The binder covered a patch of RsmD, a 16S rRNA guanine methyltransferase from Betaproteobacteria, where the end of a helix lay beside several strands. Nonpolar side chains lined the patch, and the surrounding loops offered charged groups and exposed backbone.

Target sequence: MSRQQTELPKKVRIIGGVWRSRLLDVIDLPDLRPTTDRIRETLFNWLGQDLARLRCLDLFAGTGVLGFEAASRGAASVQLVEKNKKAYLGLTHNFAALQSSPVTGVVQIAQQDGLEFLKRQSAQSFDLIFIDPPFQDQALLNQALSESSRVCDPSSGGCIYVEFPSSRSLDEIKSLLPAWDCGKYLEAGQVKACLFVGRSD

The starting design was a 74-residue minibinder: MLTPRELARRFLRLIRAAARAGEPDSFFRRVGEEIARSFPPDLSGFDLETQRRIQFAAMLARILARTEGSRPPR

Predicted starting complex, target first:
């Protein structure tokens, strides 16, 4: 077992939807932190099995597990964004493999800086945004939160999901999203996560 | 007479106001059930904006009805 395990590629599993139990190849990069199974299971238990009609954005996609999970659960569109070339190629490889069982929504993958991508988007163009940047770059997190508040659609109720290091307080994160309430919150290991919900009608 | 779009918007307003007021999880469960009764199971007869509002209202009620994870202080 241990000799074989050191030669096997790392994988992460999609939890639900049409791609349930499918495996994604994980790209081993210095700044890429995989979301834990516990956090991902909890998030998608909150969101539920049916994300039909929703326009989703996975802003710092990495392996793409959050974005692909949303697509698996029927999201109308999922945009995955990843700046790093190797991670981007991994995303396109993982998506190609998944298409043997097609989803009903549109999935798009862009190789682009996440903050630059956000700045180019129209206001209110997404319903659900996942924000999980490298923890080493907390200034990027702050800027992404600010821009995401404009891009997420308050008329549909909008959700912004964010992961941040346990060294930061939830109150600090909340101050960056004054038009949003933290609807759900969890801590797991050295990670904090919040699902923000929009206040406006 | 409420259109389906206006009814969905009223549900969203109700859910947000109740969340700010600190209503218990059971309130949101009942709202989710009422949303399910208020719209047909097949939404394809509505325009896309109305479908999104209904779907999101149901999802938001479900999110706030769950006891797993805590809601932080305001």
């Amino acid at each position: 077992m241990s000799r074989q395990q050191t030669e096997l590629p790392k994988k992460v599993r999609i939890i639900g939807g049409v791609w349930r139990s499918r495996l994604l190849d994980v790209i081993d990069l210095p700044d890429l932190r995989p979301t834990t199974d516990r956090i991902r299971e909890t998030l998608f238990n909150w969101l539920g099995q049916d994300l039909a009609r929703l326009r989703c954005l996975d802003l710092f996609a990495g392996t793409g597990v959050l974005g692909f999970e949303a697509a698996s659960r029927g999201a109308a569109s999922v945009q995955l964004v990843e700046k790093n070339k190797k991670a981007y190629l991994g995303l396109t490889h993982n998506f190609a493999a998944l298409q043997s069982s097609p989803v009903t929504g549109v999935v798009q993958i862009a190789q682009q800086d996440g903050l630059e991508f956000l700045k180019r988007q129209s206001a209110q163009s997404f319903d659900l945004i996942f924000i999980d940047p490298p923890f080493q770059d907390q200034a990027l997190l702050n800027q992404a939160l600010s821009e995401s508040s404009r891009v997420c659609d308050p008329s549909s109720g909008g959700c912004i999901y964010v992961e941040f290091p346990s060294s930061r307080s939830l109150d600090e994160i909340k101050s960056l999203l004054p038009a949003w309430d933290c609807g759900k919150y969890l801590e797991a290991g050295q990670v904090k996560a919040c699902l923000f919900v929009g206040r406006s009608d | 007479m409420l259109t389906p779009r206006e009814l969905a918007r009223r549900f969203l307003r109700l859910i947000r106001a109740a969340a700010r007021a600190g209503e218990p999880d059971s309130f949101f469960r009942r709202v989710g059930e009422e949303i399910a009764r208020s719209f047909p199971p097949d939404l394809s007869g509505f325009d896309l904006e109305t479908q999104r509002r209904i779907q999101f209202a149901a999802m938001l009620a479900r999110i706030l009805a769950r006891t797993e994870g805590s809601r932080p202080p305001r």

Its third helix lay across the patch, flanked by its first helix and its C-terminal loop. All structures and outcomes described here were computed, and experiments might show different effects on binding.

## Variant 1: R66->S

Binder R66, just past helix 3, rested against target N45 and W46 and hydrogen-bonded to the N45 backbone. For R66->S, the predicted call was far better than the start, and this variant became the current lead.

Serine kept only the backbone hydrogen bond to target K184, while binder R62 exchanged its bond to target L47 for contact with G48. Lost contacts hardly explained the gain, but the long, charged arginine may have been costly to accommodate there.

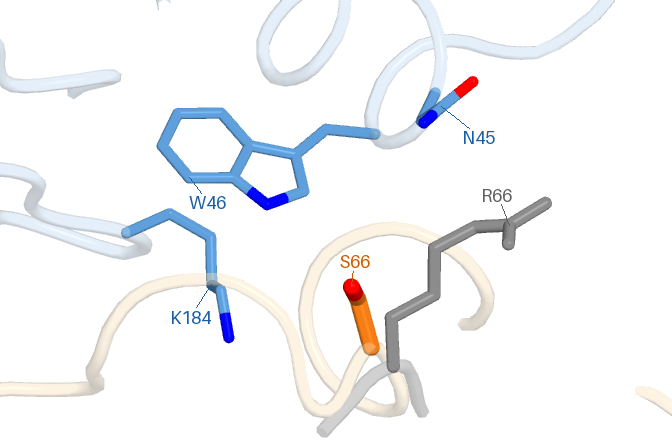
R66->S, with the old side chain in gray, the new one in orange and target N45, W46 and K184 in blue. Dashes in these pictures mark polar contacts in a single prediction; a bond that most other predictions lack is treated as absent in the text.

## Variant 2: L43->Y

L43, in a binder loop, leaned on target R53. Grafting L43->Y onto the current lead left its predicted grip essentially unchanged.

Tyrosine met the same arginine, and a salt bridge appeared elsewhere between binder R74 and target D181. The ring apparently offered little beyond leucine, which stayed.

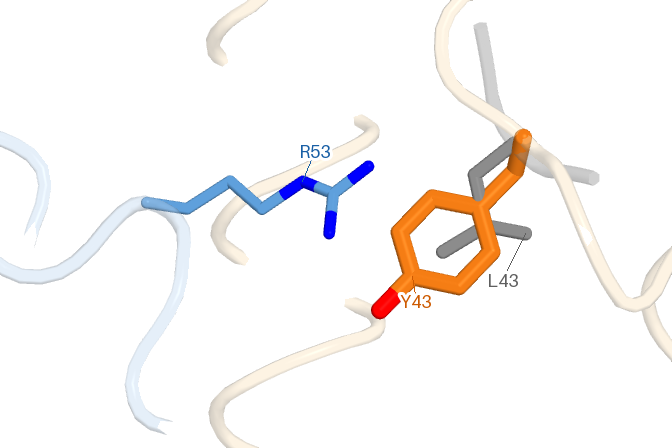
L43->Y beside target R53.

## Variant 3: R62->Q

Binder R62, in helix 3, lay against target W46 and G48. With R62->Q, binding was expected to stay level with the current lead.

Glutamine hydrogen-bonded to the backbone of target N45, W46 and L47. Such bonds replace others made with water, which may explain the even trade. The edit was not kept.

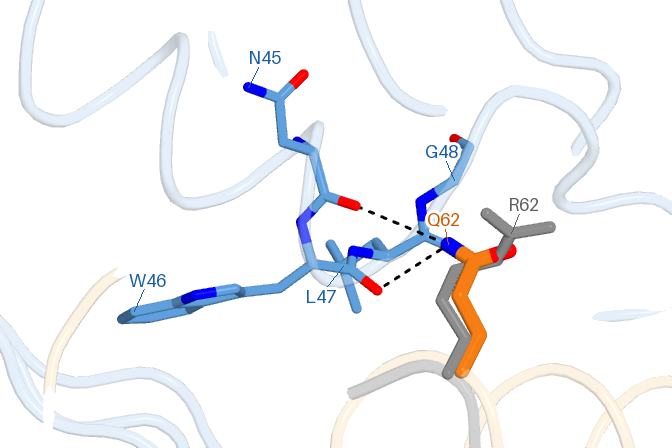
R62->Q near target N45, W46, L47 and G48.

## Variant 4: E68->W

E68, in the binder's terminal loop, hydrogen-bonded to target N45 and, through its own backbone, to W46 and K184. Against this target, E68->W was modelled as strongly unfavorable and was set aside.

Tryptophan lay on target T42 and N45 and kept the W46 bond, but those to N45 and K184 disappeared. A bulky ring seemed a poor substitute for hydrogen bonding at this polar site.

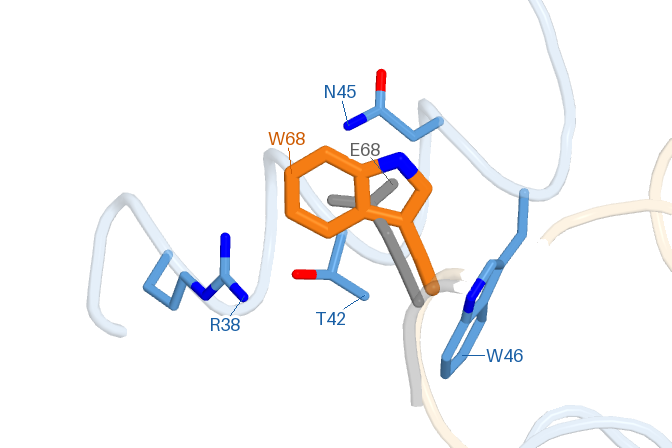
E68->W with target R38, T42, N45 and W46.

## Variant 5: I63->D

From helix 3, binder I63 nestled among target W46, K184 and L195. The computed verdict on I63->D was far worse, and the current lead stood.

The variant could not be placed reliably on the target, so its contacts were unknown. The likely cause was the cost of stripping water from a carboxylate in a largely nonpolar site.

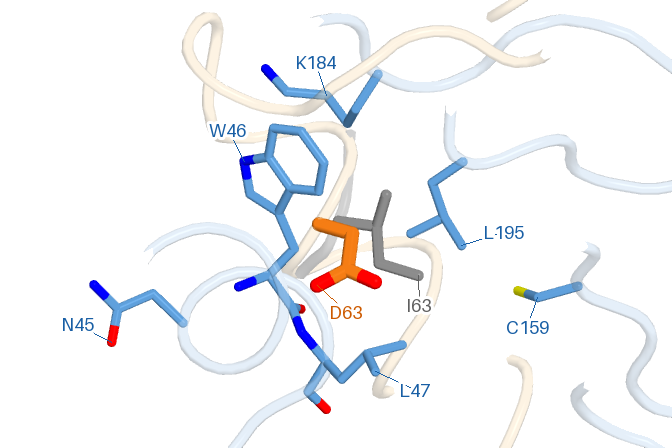
I63->D laid onto the earlier design's pose, near target W46, L47, K184 and L195.

## Variant 6: Q55->D and I63->T

In helix 3, binder Q55 hydrogen-bonded to target R53 and the backbone of D50 and A52, while binder I63 touched target W46, K184 and L195. Adding Q55->D and I63->T loosened the current lead's predicted grip, and neither was retained.

Aspartate formed a salt bridge with target R53 but lost the backbone bonds. Threonine touched target W46 and bonded to its backbone, giving up K184 and L195. Either shortened side chain could have been responsible.

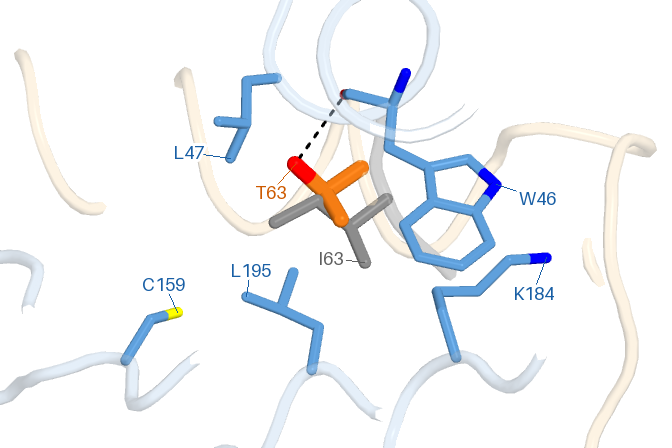
I63->T among target W46, L47, C159, K184 and L195.

## Variant 7: R16->L and R53->Y

Binder R16, in helix 1, hydrogen-bonded to the backbone of target P154 and G198, and the binder's own R53, in helix 3, touched target S156. Once R16->L and R53->Y were made, binding was expected to increase, and both entered the current lead.

Leucine settled against target V197 and G198, and tyrosine stayed on S156. Nonpolar packing or reduced positive charge may have helped, though neither edit was tested alone.

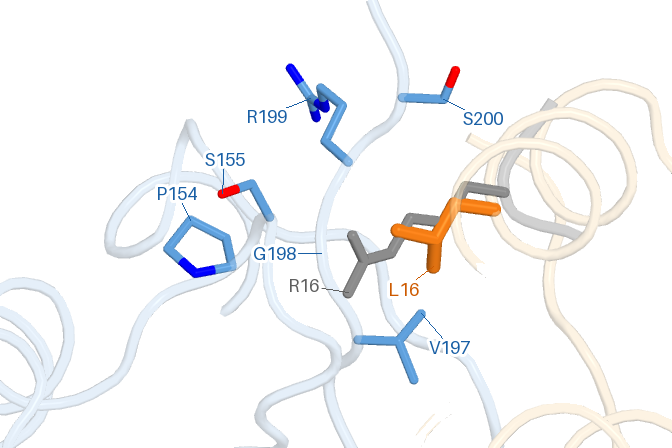
R16->L with target P154, V197, G198 and S200.

## Variant 8: E68->H and S70->R

In the terminal loop, binder E68 bonded to target N45, W46 and K184, and binder S70 paired backbone to backbone with target Y185. Together, E68->H and S70->R were predicted to be unfavorable and were dropped.

Those hydrogen bonds survived, and arginine added packing against target Y185 and a salt bridge to E187. Although binder R74 lost touch with target D181, the contacts gave no clear account of the decline.

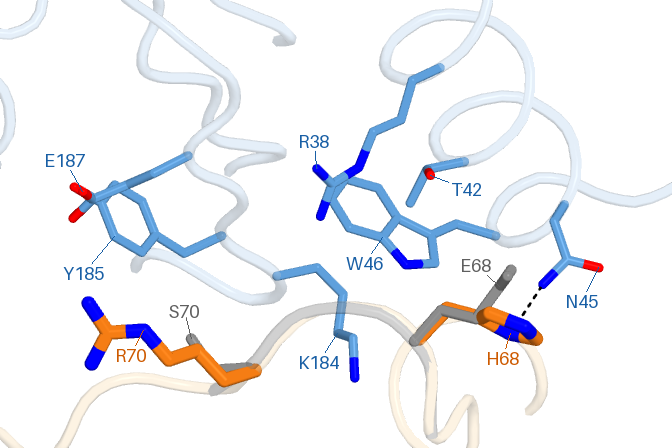
E68->H and S70->R with target N45, W46, K184, Y185 and E187.

## Variant 9: L60->Y and E68->R

Binder L60, in helix 3, touched target G157 and V197, while binder E68 bonded to target N45. For L60->Y with E68->R, the predicted call was no real difference, so neither was adopted.

Tyrosine extended to target C159 and bonded to the backbone of G158 and G198. Arginine hydrogen-bonded to target T42 and preserved the loop's backbone bonds. A negative charge at binder position 68 thus seemed dispensable, although the edits could have offset each other.

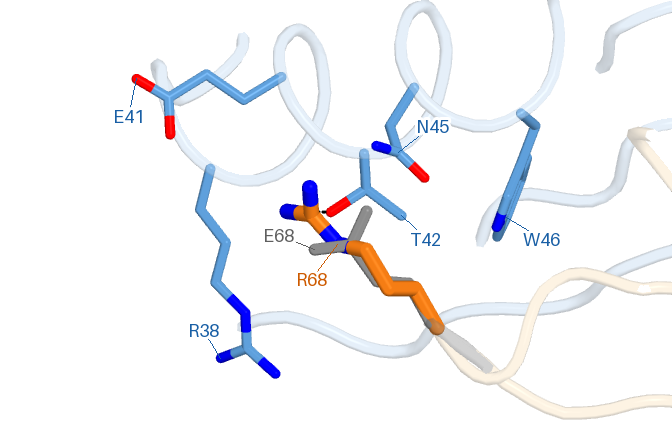
E68->R near target E41, T42, N45 and W46.

## Variant 10: F56->R

Binder F56, in helix 3, sat against target L54, D127 and G157. Introducing F56->R improved the modelled grip, and the edit joined the current lead.

Arginine formed a salt bridge with target D127 and a hydrogen bond to the S156 backbone, while binder M59 gained contact with target L47. Giving the aspartate a charged partner probably outweighed repulsion from nearby target R55.

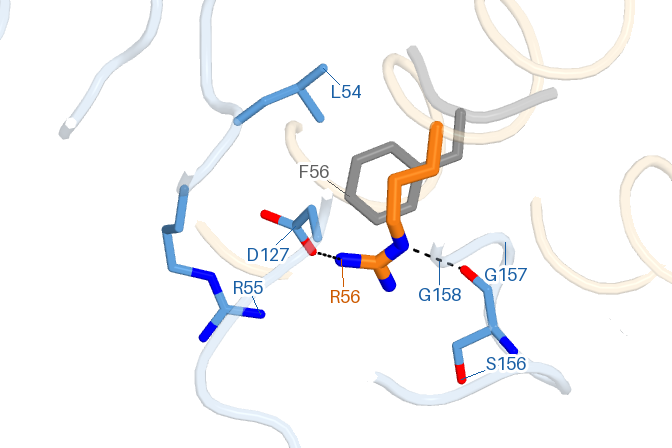
F56->R with target L54, R55, D127, S156 and G157.

## Variant 11: A17->Y and I63->V

Binder A17, in helix 1, only grazed target S200, whereas binder I63 now contacted target L47, K184 and L195. With A17->Y and I63->V in place, binding was expected to remain about level, and the current lead was unchanged.

Tyrosine scarcely reached the target either. Valine preserved the isoleucine's contacts and added packing and a backbone hydrogen bond with target W46, suggesting that a smaller side chain sufficed if it remained nonpolar.

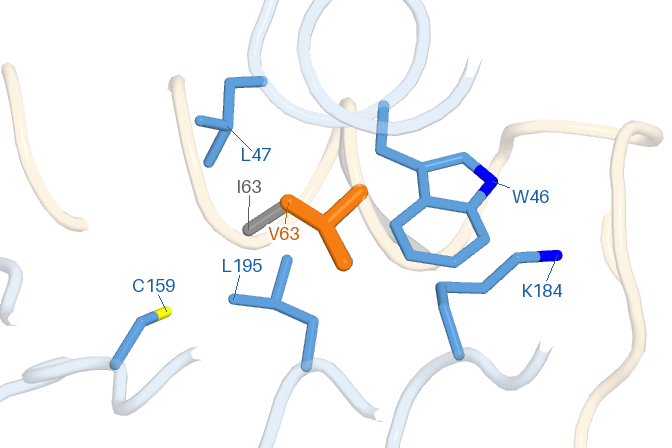
I63->V among target W46, L47, K184 and L195.

## Variant 12: Q51->M and R56->K

On helix 3, binder Q51 hydrogen-bonded to target R53, and binder R56 paired with target D127. Q51->M with R56->K had no appreciable predicted effect and was not carried forward.

Methionine touched target R53 without the hydrogen bond. Lysine reproduced the salt bridge and the bond to the target S156 backbone, so either cation appeared to serve.

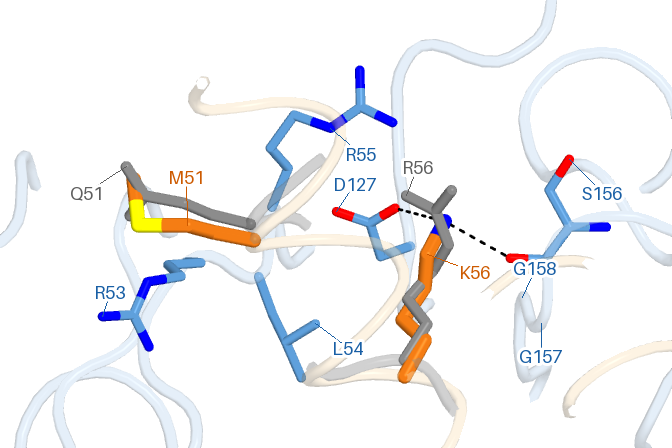
R56->K and Q51->M with target R53, D127 and S156.

## Variant 13: R74->L

The binder's last residue, R74, made only glancing contact with target K174. Placing R74->L on the current lead left its computed grip much as before.

Leucine rested on target D181, but a chain end is often mobile, and the contact may have been worth little. Arginine was retained.

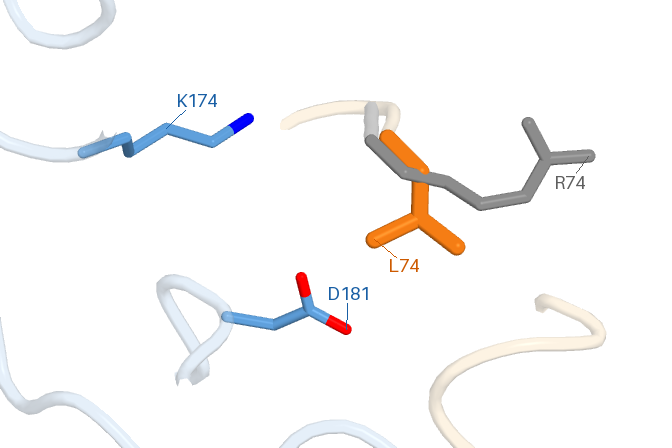
R74->L near target K174 and D181.

## Variant 14: A17->L

Binder A17 lay at the rim of the interface, just brushing target S200. After A17->L, binding was expected to match that of the current lead, which kept its alanine.

Leucine made fuller contact with target S200, but neighboring binder L16 lost target V197. One contact may simply have replaced another.

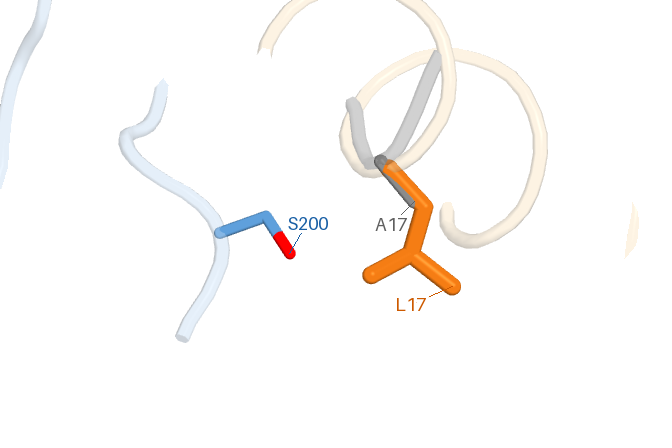
A17->L beside target S200.

## Variant 15: R62->M

In the current lead, binder R62 hydrogen-bonded to the backbone of target L47 and D50. R62->M was modelled as neutral toward the target and was not taken up.

Methionine lacked those bonds and merely skimmed target W46, L47 and G48. Together with the glutamine variant, this suggested that hydrogen bonds from this position brought little net benefit.

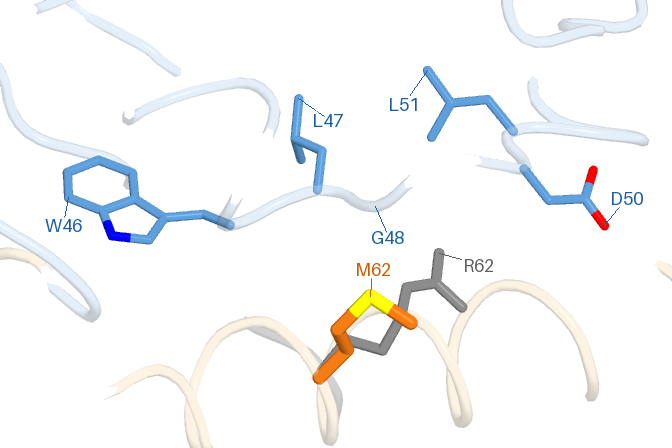
R62->M with target W46, L47, G48 and D50.

## Variant 16: A17->T and S66->N

Binder A17 hardly met target S200, and binder S66 bonded through its backbone to target K184. The computed call on A17->T with S66->N was about the same, leaving the current lead in place.

Threonine remained peripheral. Asparagine kept the K184 bond, touched target W46 and bonded to the N45 backbone, much as the original arginine had. Arginine's drawback therefore probably lay in its length or charge.

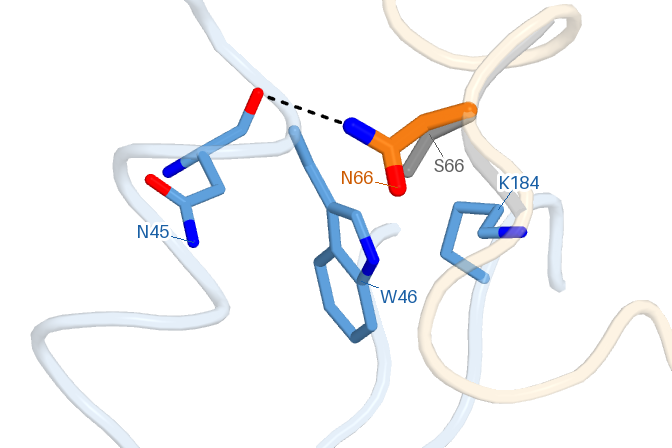
S66->N with target N45, W46 and K184.

## Variant 17: L16->W and R56->E

Binder L16 lay on target V197 and G198, and binder R56 held the salt bridge to target D127. For L16->W with R56->E, the prediction was far worse, and both were discarded.

Tryptophan left target V197 to spread over S155, G198, R199 and S200, while binder R20 lost its salt bridge to target D181. Glutamate put a negative charge beside target D127. That repulsion was a plausible cause, but the bulky ring may have contributed.

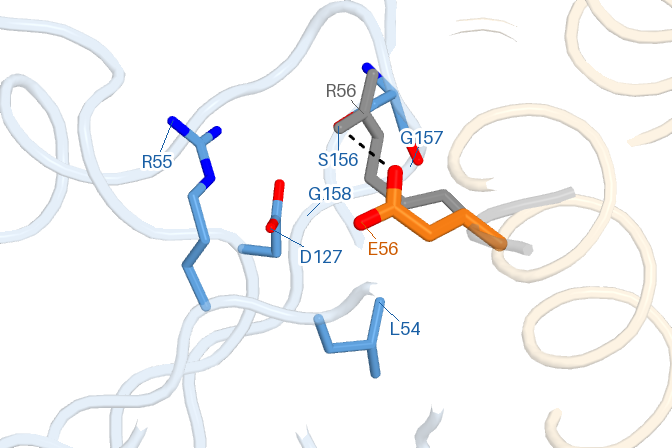
R56->E with target L54, R55, D127 and S156.

## The resulting design

The best design overall carried R66->S, R16->L, R53->Y and F56->R, and was predicted to bind far better than the start.

Its sequence: MLTPRELARRFLRLILAAARAGEPDSFFRRVGEEIARSFPPDLSGFDLETQRYIQRAAMLARILASTEGSRPPR

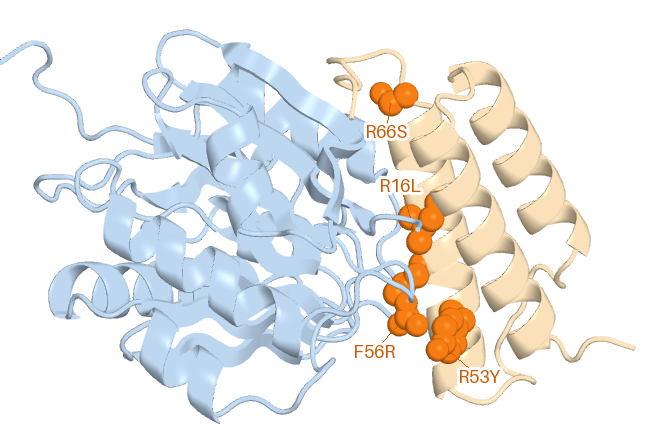
The final complex, with the target in pale blue, the binder in pale orange and side chains differing from the start as orange spheres.

The predictions favored a nonpolar center on helix 3, with binder M59, L60 and I63 covering target L47, L54, L195 and V197. Binder position 63 suited isoleucine and appeared to accept valine. Beside this center, they favored arginine or lysine at binder position 56, facing target D127, and the best design retained Q55 to reach the backbone of target D50 and A52. Binder L16 and Y53 were favored as a pair.

In the binder's terminal loop, the preferred arrangement was a compact polar residue at 66, a hydrogen-bonding side chain such as glutamate at 68, and backbone bonds to target W46, K184 and Y185. Binder positions 17, 43, 62 and 74 seemed indifferent to the replacements tried.

The predictions argued against aspartate at binder position 63, arginine at 66 and tryptophan at 68. They also disfavored the binder combinations D55 with T63, H68 with R70, and especially W16 with E56, which set an acid against the target's D127.